Engineer: The target is a putative mobilization protein from Sphingobacterium.

Target sequence: MTDPINIRGRPAKDYPKRLRVVTIKLTESELEELNLMKTQSGMNRMQLIRKKIFASGEVTMVNVKEVLGELSRQGAELGRIGNNLNQLARHANVLAKQGKLHPHVAEELKKMLEEHAAIQKQLDITWRHLLRAIKK

Starting binder: DEDEDEDEDEDEIEALLRRARRLRRRFDRDFDRFEDFVERYAGADEGLRRLMRITAALFARAERAFAAILD

Predicted complex (target, then binder):
Amino acid sequence: MTDPINIRGRPAKDYPKRLRVVTIKLTESELEELNLMKTQSGMNRMQLIRKKIFASGEVTMVNVKEVLGELSRQGAELGRIGNNLNQLARHANVLAKQGKLHPHVAEELKKMLEEHAAIQKQLDITWRHLLRAIKK
Amino acid sequence: DEDEDEDEDEDEIEALLRRARRLRRRFDRDFDRFEDFVERYAGADEGLRRLMRITAALFARAERAFAAILD
């Protein structure tokens, strides 16, 4: 048995405070296992440790990178939809000027397209923030 | 220090999901209004009909994206 059994780092910063620090030593095998869990989950090491110790869960190993990739693709799609809606609003104005669309109808459609484009833009921003928060 | 970051991340994610759900409800109302618009102008000329078809396709794509995010 080699020296990897002892926990060489002491809990040197064990204060009666909220911000307590515990130091542990890991075998190379334990460190490799922790790093694999980190890579697969996308969580930092402290989040992972706390989740394993203090949360009851039937957590399966999910490829978080694949899920985030799909979510990123949907966010980009929403941005493109919003841009296209703005272009359609301008096109409705062109048709009205050409006499091909009654001004009342063009204005109604323009308002709906602009309101929807605003929603899509807000969702795109919200989605980007969500992806950044999940990757932490 | 890291505990604060972890707590902030969890609160932030839930807040962002609540915001996304509110945006979906607004989108659903706007989609209903657009469907009413299409019914009112179903006899329109080809220029407006083309605009309505393109717009409907974009609304349908957005609806699928909302479902993928929130469902």
């Amino acid at each position: 048995m080699t020296d990897p059994i002892n926990i060489r780092g002491r809990p040197a910063k064990d204060y009666p405070k909220r911000l307590r620090v515990v130091t542990i030593k890991l075998t190379e095998s334990e460190l490799e296992e922790l790093n694999l869990m980190k890579t697969q989950s996308g969580m930092n090491r402290m989040q992972l440790i706390r989740k394993k110790i203090f949360a009851s869960g039937e957590v399966t190993m999910v490829n978080v990178k694949e899920v985030l990739g799909e979510l990123s693709r949907q966010g980009a799609e929403l941005g493109r939809i919003g841009n296209n809606l703005n272009q359609l609003a301008r096109h409705a104005n062109v048709l009205a000027k050409q006499g091909k669309l009654h001004p009342h109808v063009a204005e109604e459609l323009k308002k709906m397209l602009e309101e929807h484009a605003a929603i899509q833009k807000q969702l795109d921003i919200t989605w980007r923030h969500l992806l950044r928060a999940i990757k932490k | 220090d890291e505990d604060e970051d972890e707590d902030e991340d969890e609160d932030e994610i839930e807040a962002l999901l609540r915001r996304a759900r509110r945006l979906r409800r607004r989108f659903d109302r706007d989609f209903d209004r657009f469907e009413d618009f299409v019914e009112r102008y179903a006899g329109a000329d080809e220029g407006l009909r083309r605009l309505m078809r393109i717009t409907a396709a974009l609304f349908a794509r957005a609806e699928r994206a909302f479902a993928a995010i929130l469902d």

Analyst: All structures and mutation effects here are computational predictions, not measurements.

Engineer: The first mutant combines D45R and F59A. The binder's loop residue D45 grazes target K100, and F59 in helix 2 rests against target H116. What happens?

Analyst: It ranks far lower than the start, with no reliable binding arrangement. Losing the aromatic ring or reversing the loop charge could be responsible.

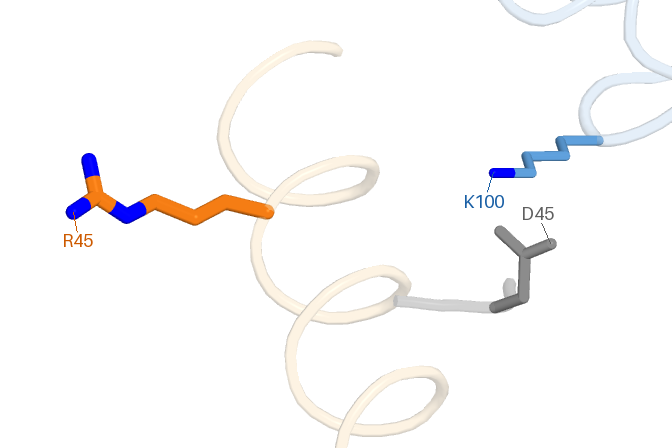
D45R near target K100, with the old side chain gray, the new one orange and target residues blue. Throughout, dashed lines are the polar contacts of just the one model drawn; the text counts only contacts that most of the models share.

Engineer: What about F27K in helix 1? That phenylalanine also meets target H116.

Analyst: Predicted affinity is far lower, and the binder cannot be placed with confidence. Lysine probably puts a charge where nonpolar packing is needed.

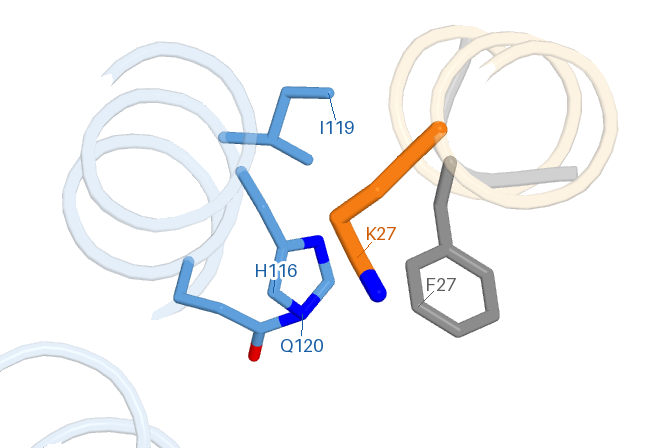
F27K beside target H116, I119 and Q120.

Engineer: F37Y adds a hydroxyl to a helix 1 ring lying against target V105, E108, L109 and M112. How does it fare?

Analyst: It ranks far lower, leaving the complex uncertain. This largely greasy patch may offer a buried hydroxyl no hydrogen-bond partner.

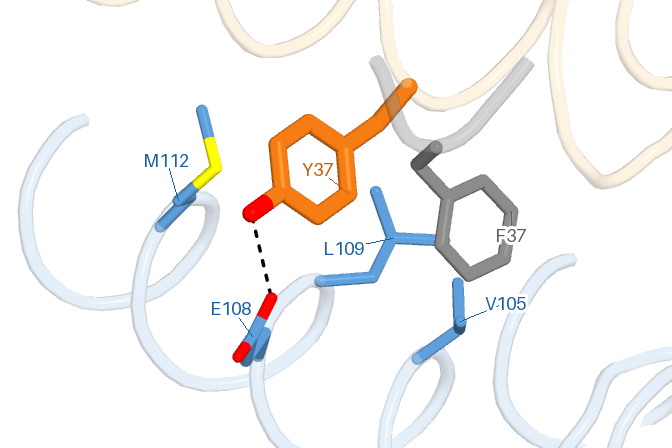
F37Y among target V105, E108, L109 and M112.

Engineer: And F59R alone, replacing the ring against target H116?

Analyst: Predicted affinity is higher, making this the best design so far. R59 only brushes target I81, but the binder shifts: its A20 meets target W127, its F27 reaches target L78, and its D30 hydrogen-bonds to target H116. The gain may come from that repositioning more than from arginine's own contacts.

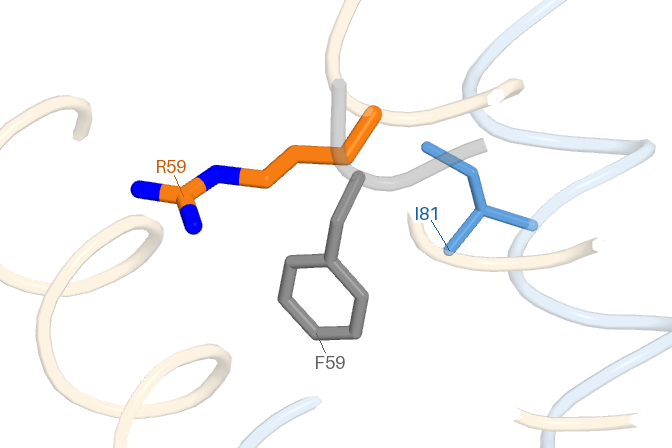
F59R near target I81.

Engineer: With R59 carried forward, what does D5L do? This early helix 1 position has no consistent target contact.

Analyst: The rank is about the same, so D5 stays. Although the binder shifts, leucine finds no lasting partner either, suggesting the site contributes little.

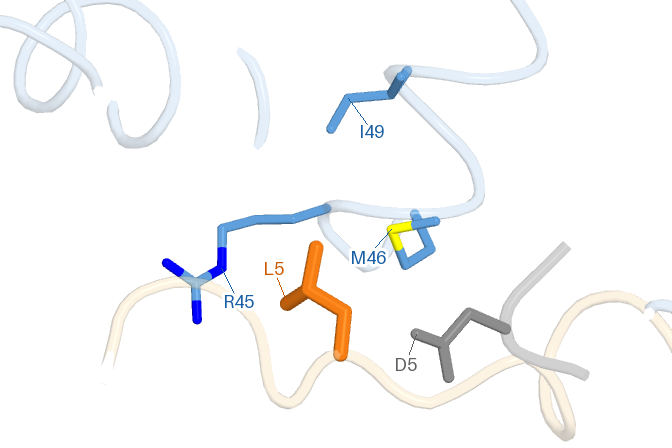
D5L with target R45, M46 and I49.

Engineer: How about M52Q in helix 2, where methionine just reaches target L88?

Analyst: It ranks lower. Glutamine makes no stable target contact, and the binder moves, losing its contact from F27 to target L78 and its hydrogen bond from D30 to target H116. Methionine may support the arrangement of the helices.

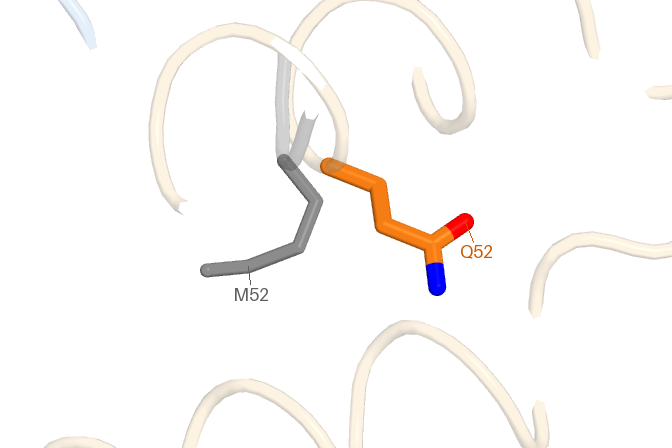
M52Q, with no target residue close enough to draw.

Engineer: L70M changes a leucine at the end of helix 2 that leans on target W127. What follows?

Analyst: Predicted affinity is lower. Methionine still touches W127, but binder F66 loses target L123. Branched leucine may hold this end in place better than a flexible chain.

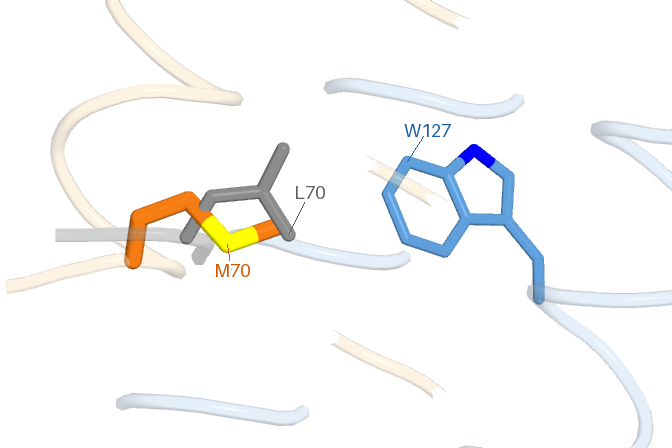
L70M beside target W127.

Engineer: What about A65R, enlarging a helix 2 alanine that touches target Q74?

Analyst: Predicted affinity is essentially unchanged, so alanine stays. Arginine reaches target E70, R73 and Q74, forming a salt bridge with E70. Repulsion from R73 may cancel that benefit.

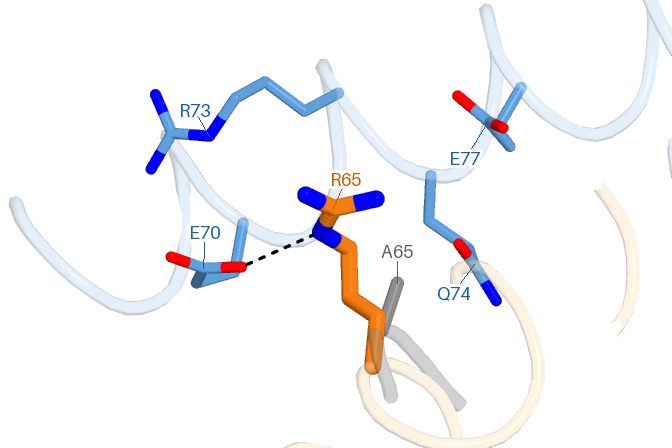
A65R with target E70, R73, Q74 and E77.

Engineer: L58A trims a helix 2 side chain lying against target R80 and I81. Does it matter?

Analyst: The mutant ranks about level and is not kept. Alanine retains I81, while binder T55 picks up target I81 and N84, perhaps compensating for the lost bulk.

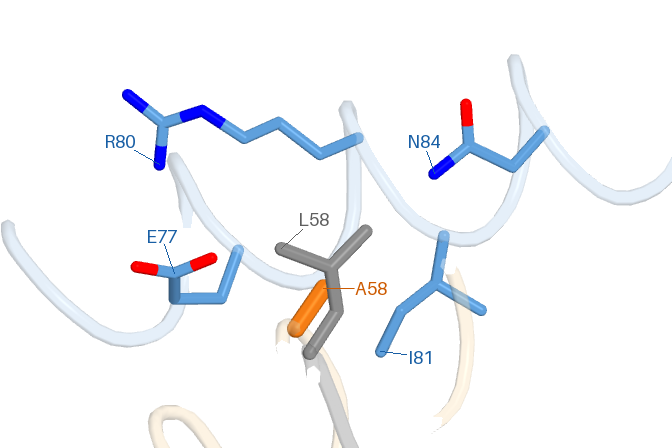
L58A with target E77, R80, I81 and N84.

Engineer: D30L and A44E come together in helix 1. D30 touches and hydrogen-bonds to target H116, while A44 has no regular partner. What is the result?

Analyst: This ranks higher and becomes the best design so far. L30 nestles against target M112, E115 and H116, while E44 makes no steady contact. Binder F37 and M52 also gain target L88. Leucine plausibly suits the surface by M112 and removes an acid near E115, but neither mutation is tested alone.

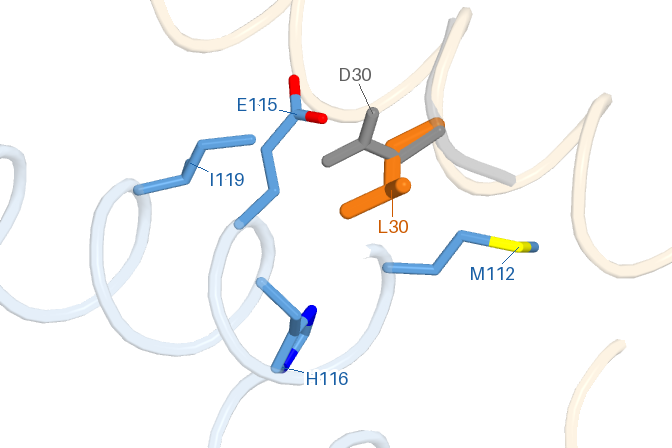
D30L among target M112, E115, H116 and I119.

Engineer: Keeping both, what about A20E? This helix 1 alanine sits against target W127.

Analyst: Predicted affinity is far lower, with no dependable placement. There is probably too little room, and too little water, for a carboxylate beside the tryptophan.

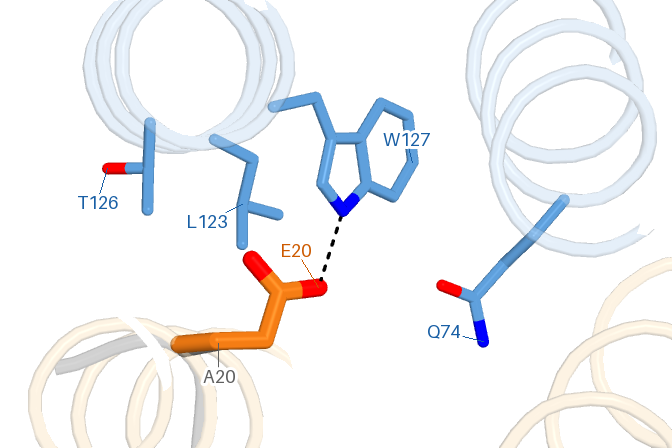
A20E with target Q74, L123, T126 and W127.

Engineer: And R19Q with R33I, both in helix 1? R19 hydrogen-bonds to target T126, while R33 touches target M112 and forms a salt bridge with target E115.

Analyst: The pair ranks far lower, and no convincing complex emerges. Losing long polar contacts and two positive charges may explain it, though either mutation could dominate.

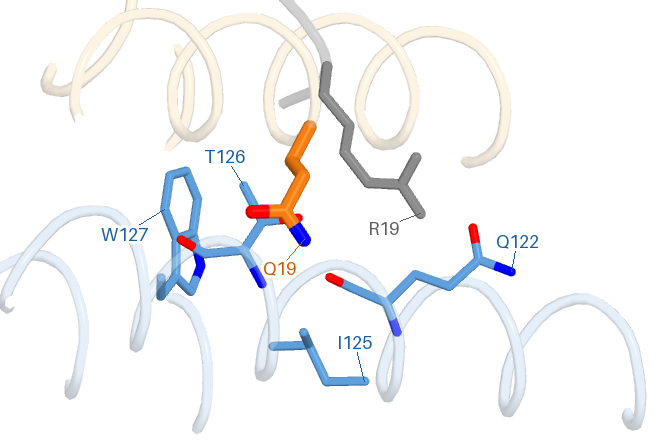
R19Q near target Q122, I125, T126 and W127.

Engineer: L48I moves a branch point in helix 2, where leucine contacts target L88, H91 and L95. How does that compare?

Analyst: It ranks lower. Isoleucine keeps L88 and H91 but misses L95, and binder F37 and M52 lose target L88. Shape seems to matter here as well as hydrophobicity.

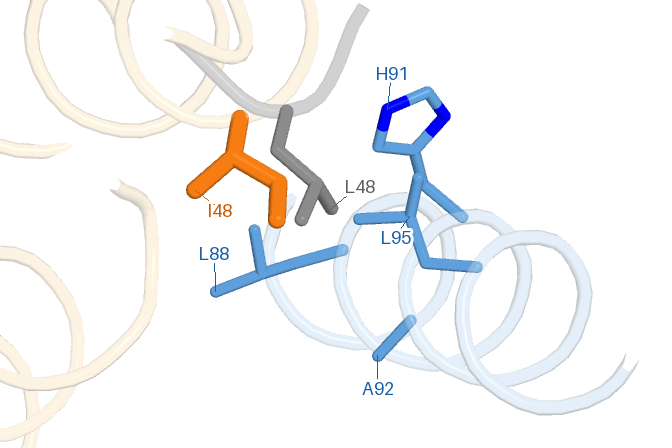
L48I among target L88, H91, A92 and L95.

Engineer: What about L30Q with F34Y in helix 1? L30 meets target M112, E115 and H116, and F34 meets target L85, L109, M112 and L113.

Analyst: Predicted affinity is lower. Q30 touches target E115 and I119. Y34 keeps target L85 and M112 and hydrogen-bonds to the target backbone at M112 and H116, but loses L109 and L113. The new bonds apparently do not repay the pair's loss of nonpolar packing.

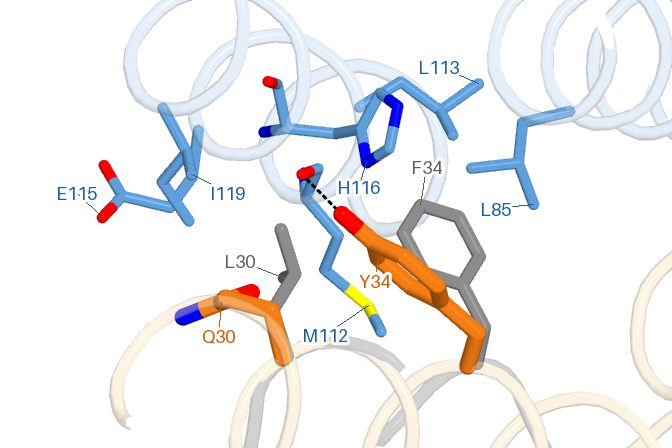
F34Y and L30Q with target L85, M112, L113, E115, H116 and I119.

Engineer: Suppose F34Y, at that same nonpolar patch, comes with R26L instead. R26 in helix 1 lies along target I119 and hydrogen-bonds to target Q122.

Analyst: That mutant ranks far lower, and its position on the target is unresolved. Leucine cannot make arginine's hydrogen bond, which may compound a cost from tyrosine, but their effects cannot be separated.

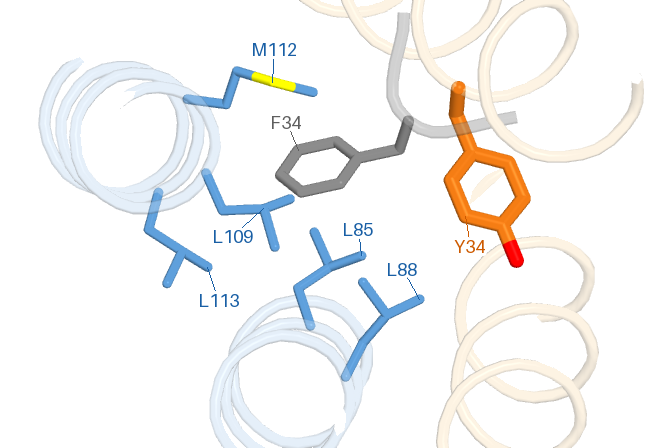
F34Y among target L85, L88, L109, M112 and L113.

Engineer: R59F restores the original helix 2 residue where arginine skims target I81. What happens?

Analyst: Predicted affinity is higher, and the mutation is kept. Phenylalanine settles against I81, binder F34 gains target L88, and the salt bridge to target E115 passes from binder R33 to R26. Since arginine ranked higher earlier, the preference seems to depend on context: with L30 and E44 present, the ring meets nonpolar I81 instead of target H116.

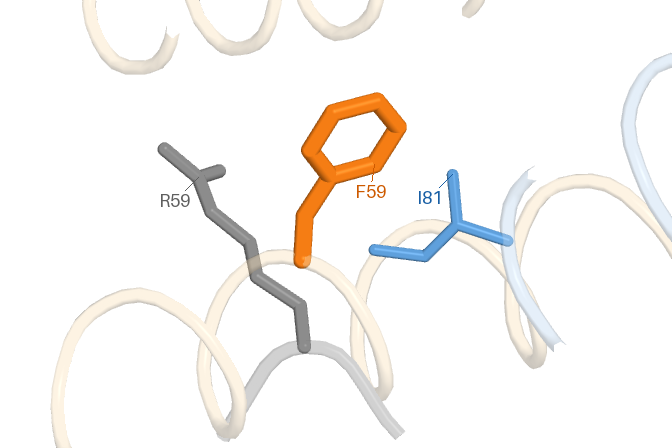
R59F beside target I81.

Engineer: Which design is best overall?

Analyst: That one, which differs from the start only by D30L and A44E. It ranks far higher than the start, with a confidently predicted interface.

Final sequence: DEDEDEDEDEDEIEALLRRARRLRRRFDRLFDRFEDFVERYAGEDEGLRRLMRITAALFARAERAFAAILD

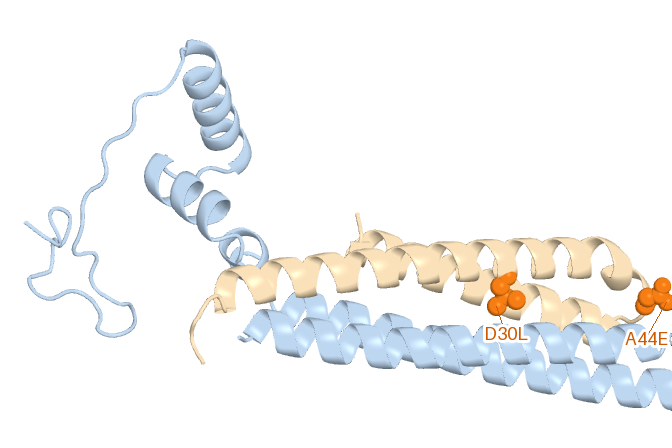
The final complex, with the target pale blue, the binder pale orange and the D30L and A44E side chains as orange spheres.

Engineer: So what does this target want from a binder?

Analyst: The predictions favor a long nonpolar face edged with polar contacts. On binder helix 1, that means small A20 against target W127, aromatic F27 against target L78, I81 and I119, and hydrophobic L30, F34 and F37 around target M112. On helix 2, they favor leucine at 48 by target H91 and L95, methionine over glutamine at 52, leucine at 70 by target W127 and, given L30 and E44, phenylalanine at 59 by target I81.

The binder's arginines at 19, 26 and 33 look worth keeping, as do nonpolar side chains at 30 and 34, though that evidence comes from paired mutations. Binder positions 5, 58 and 65 tolerate the changes tried. The predictions argue against charge at 20 or 27, a hydroxyl at 37, and assuming that similar hydrophobic residues are interchangeable.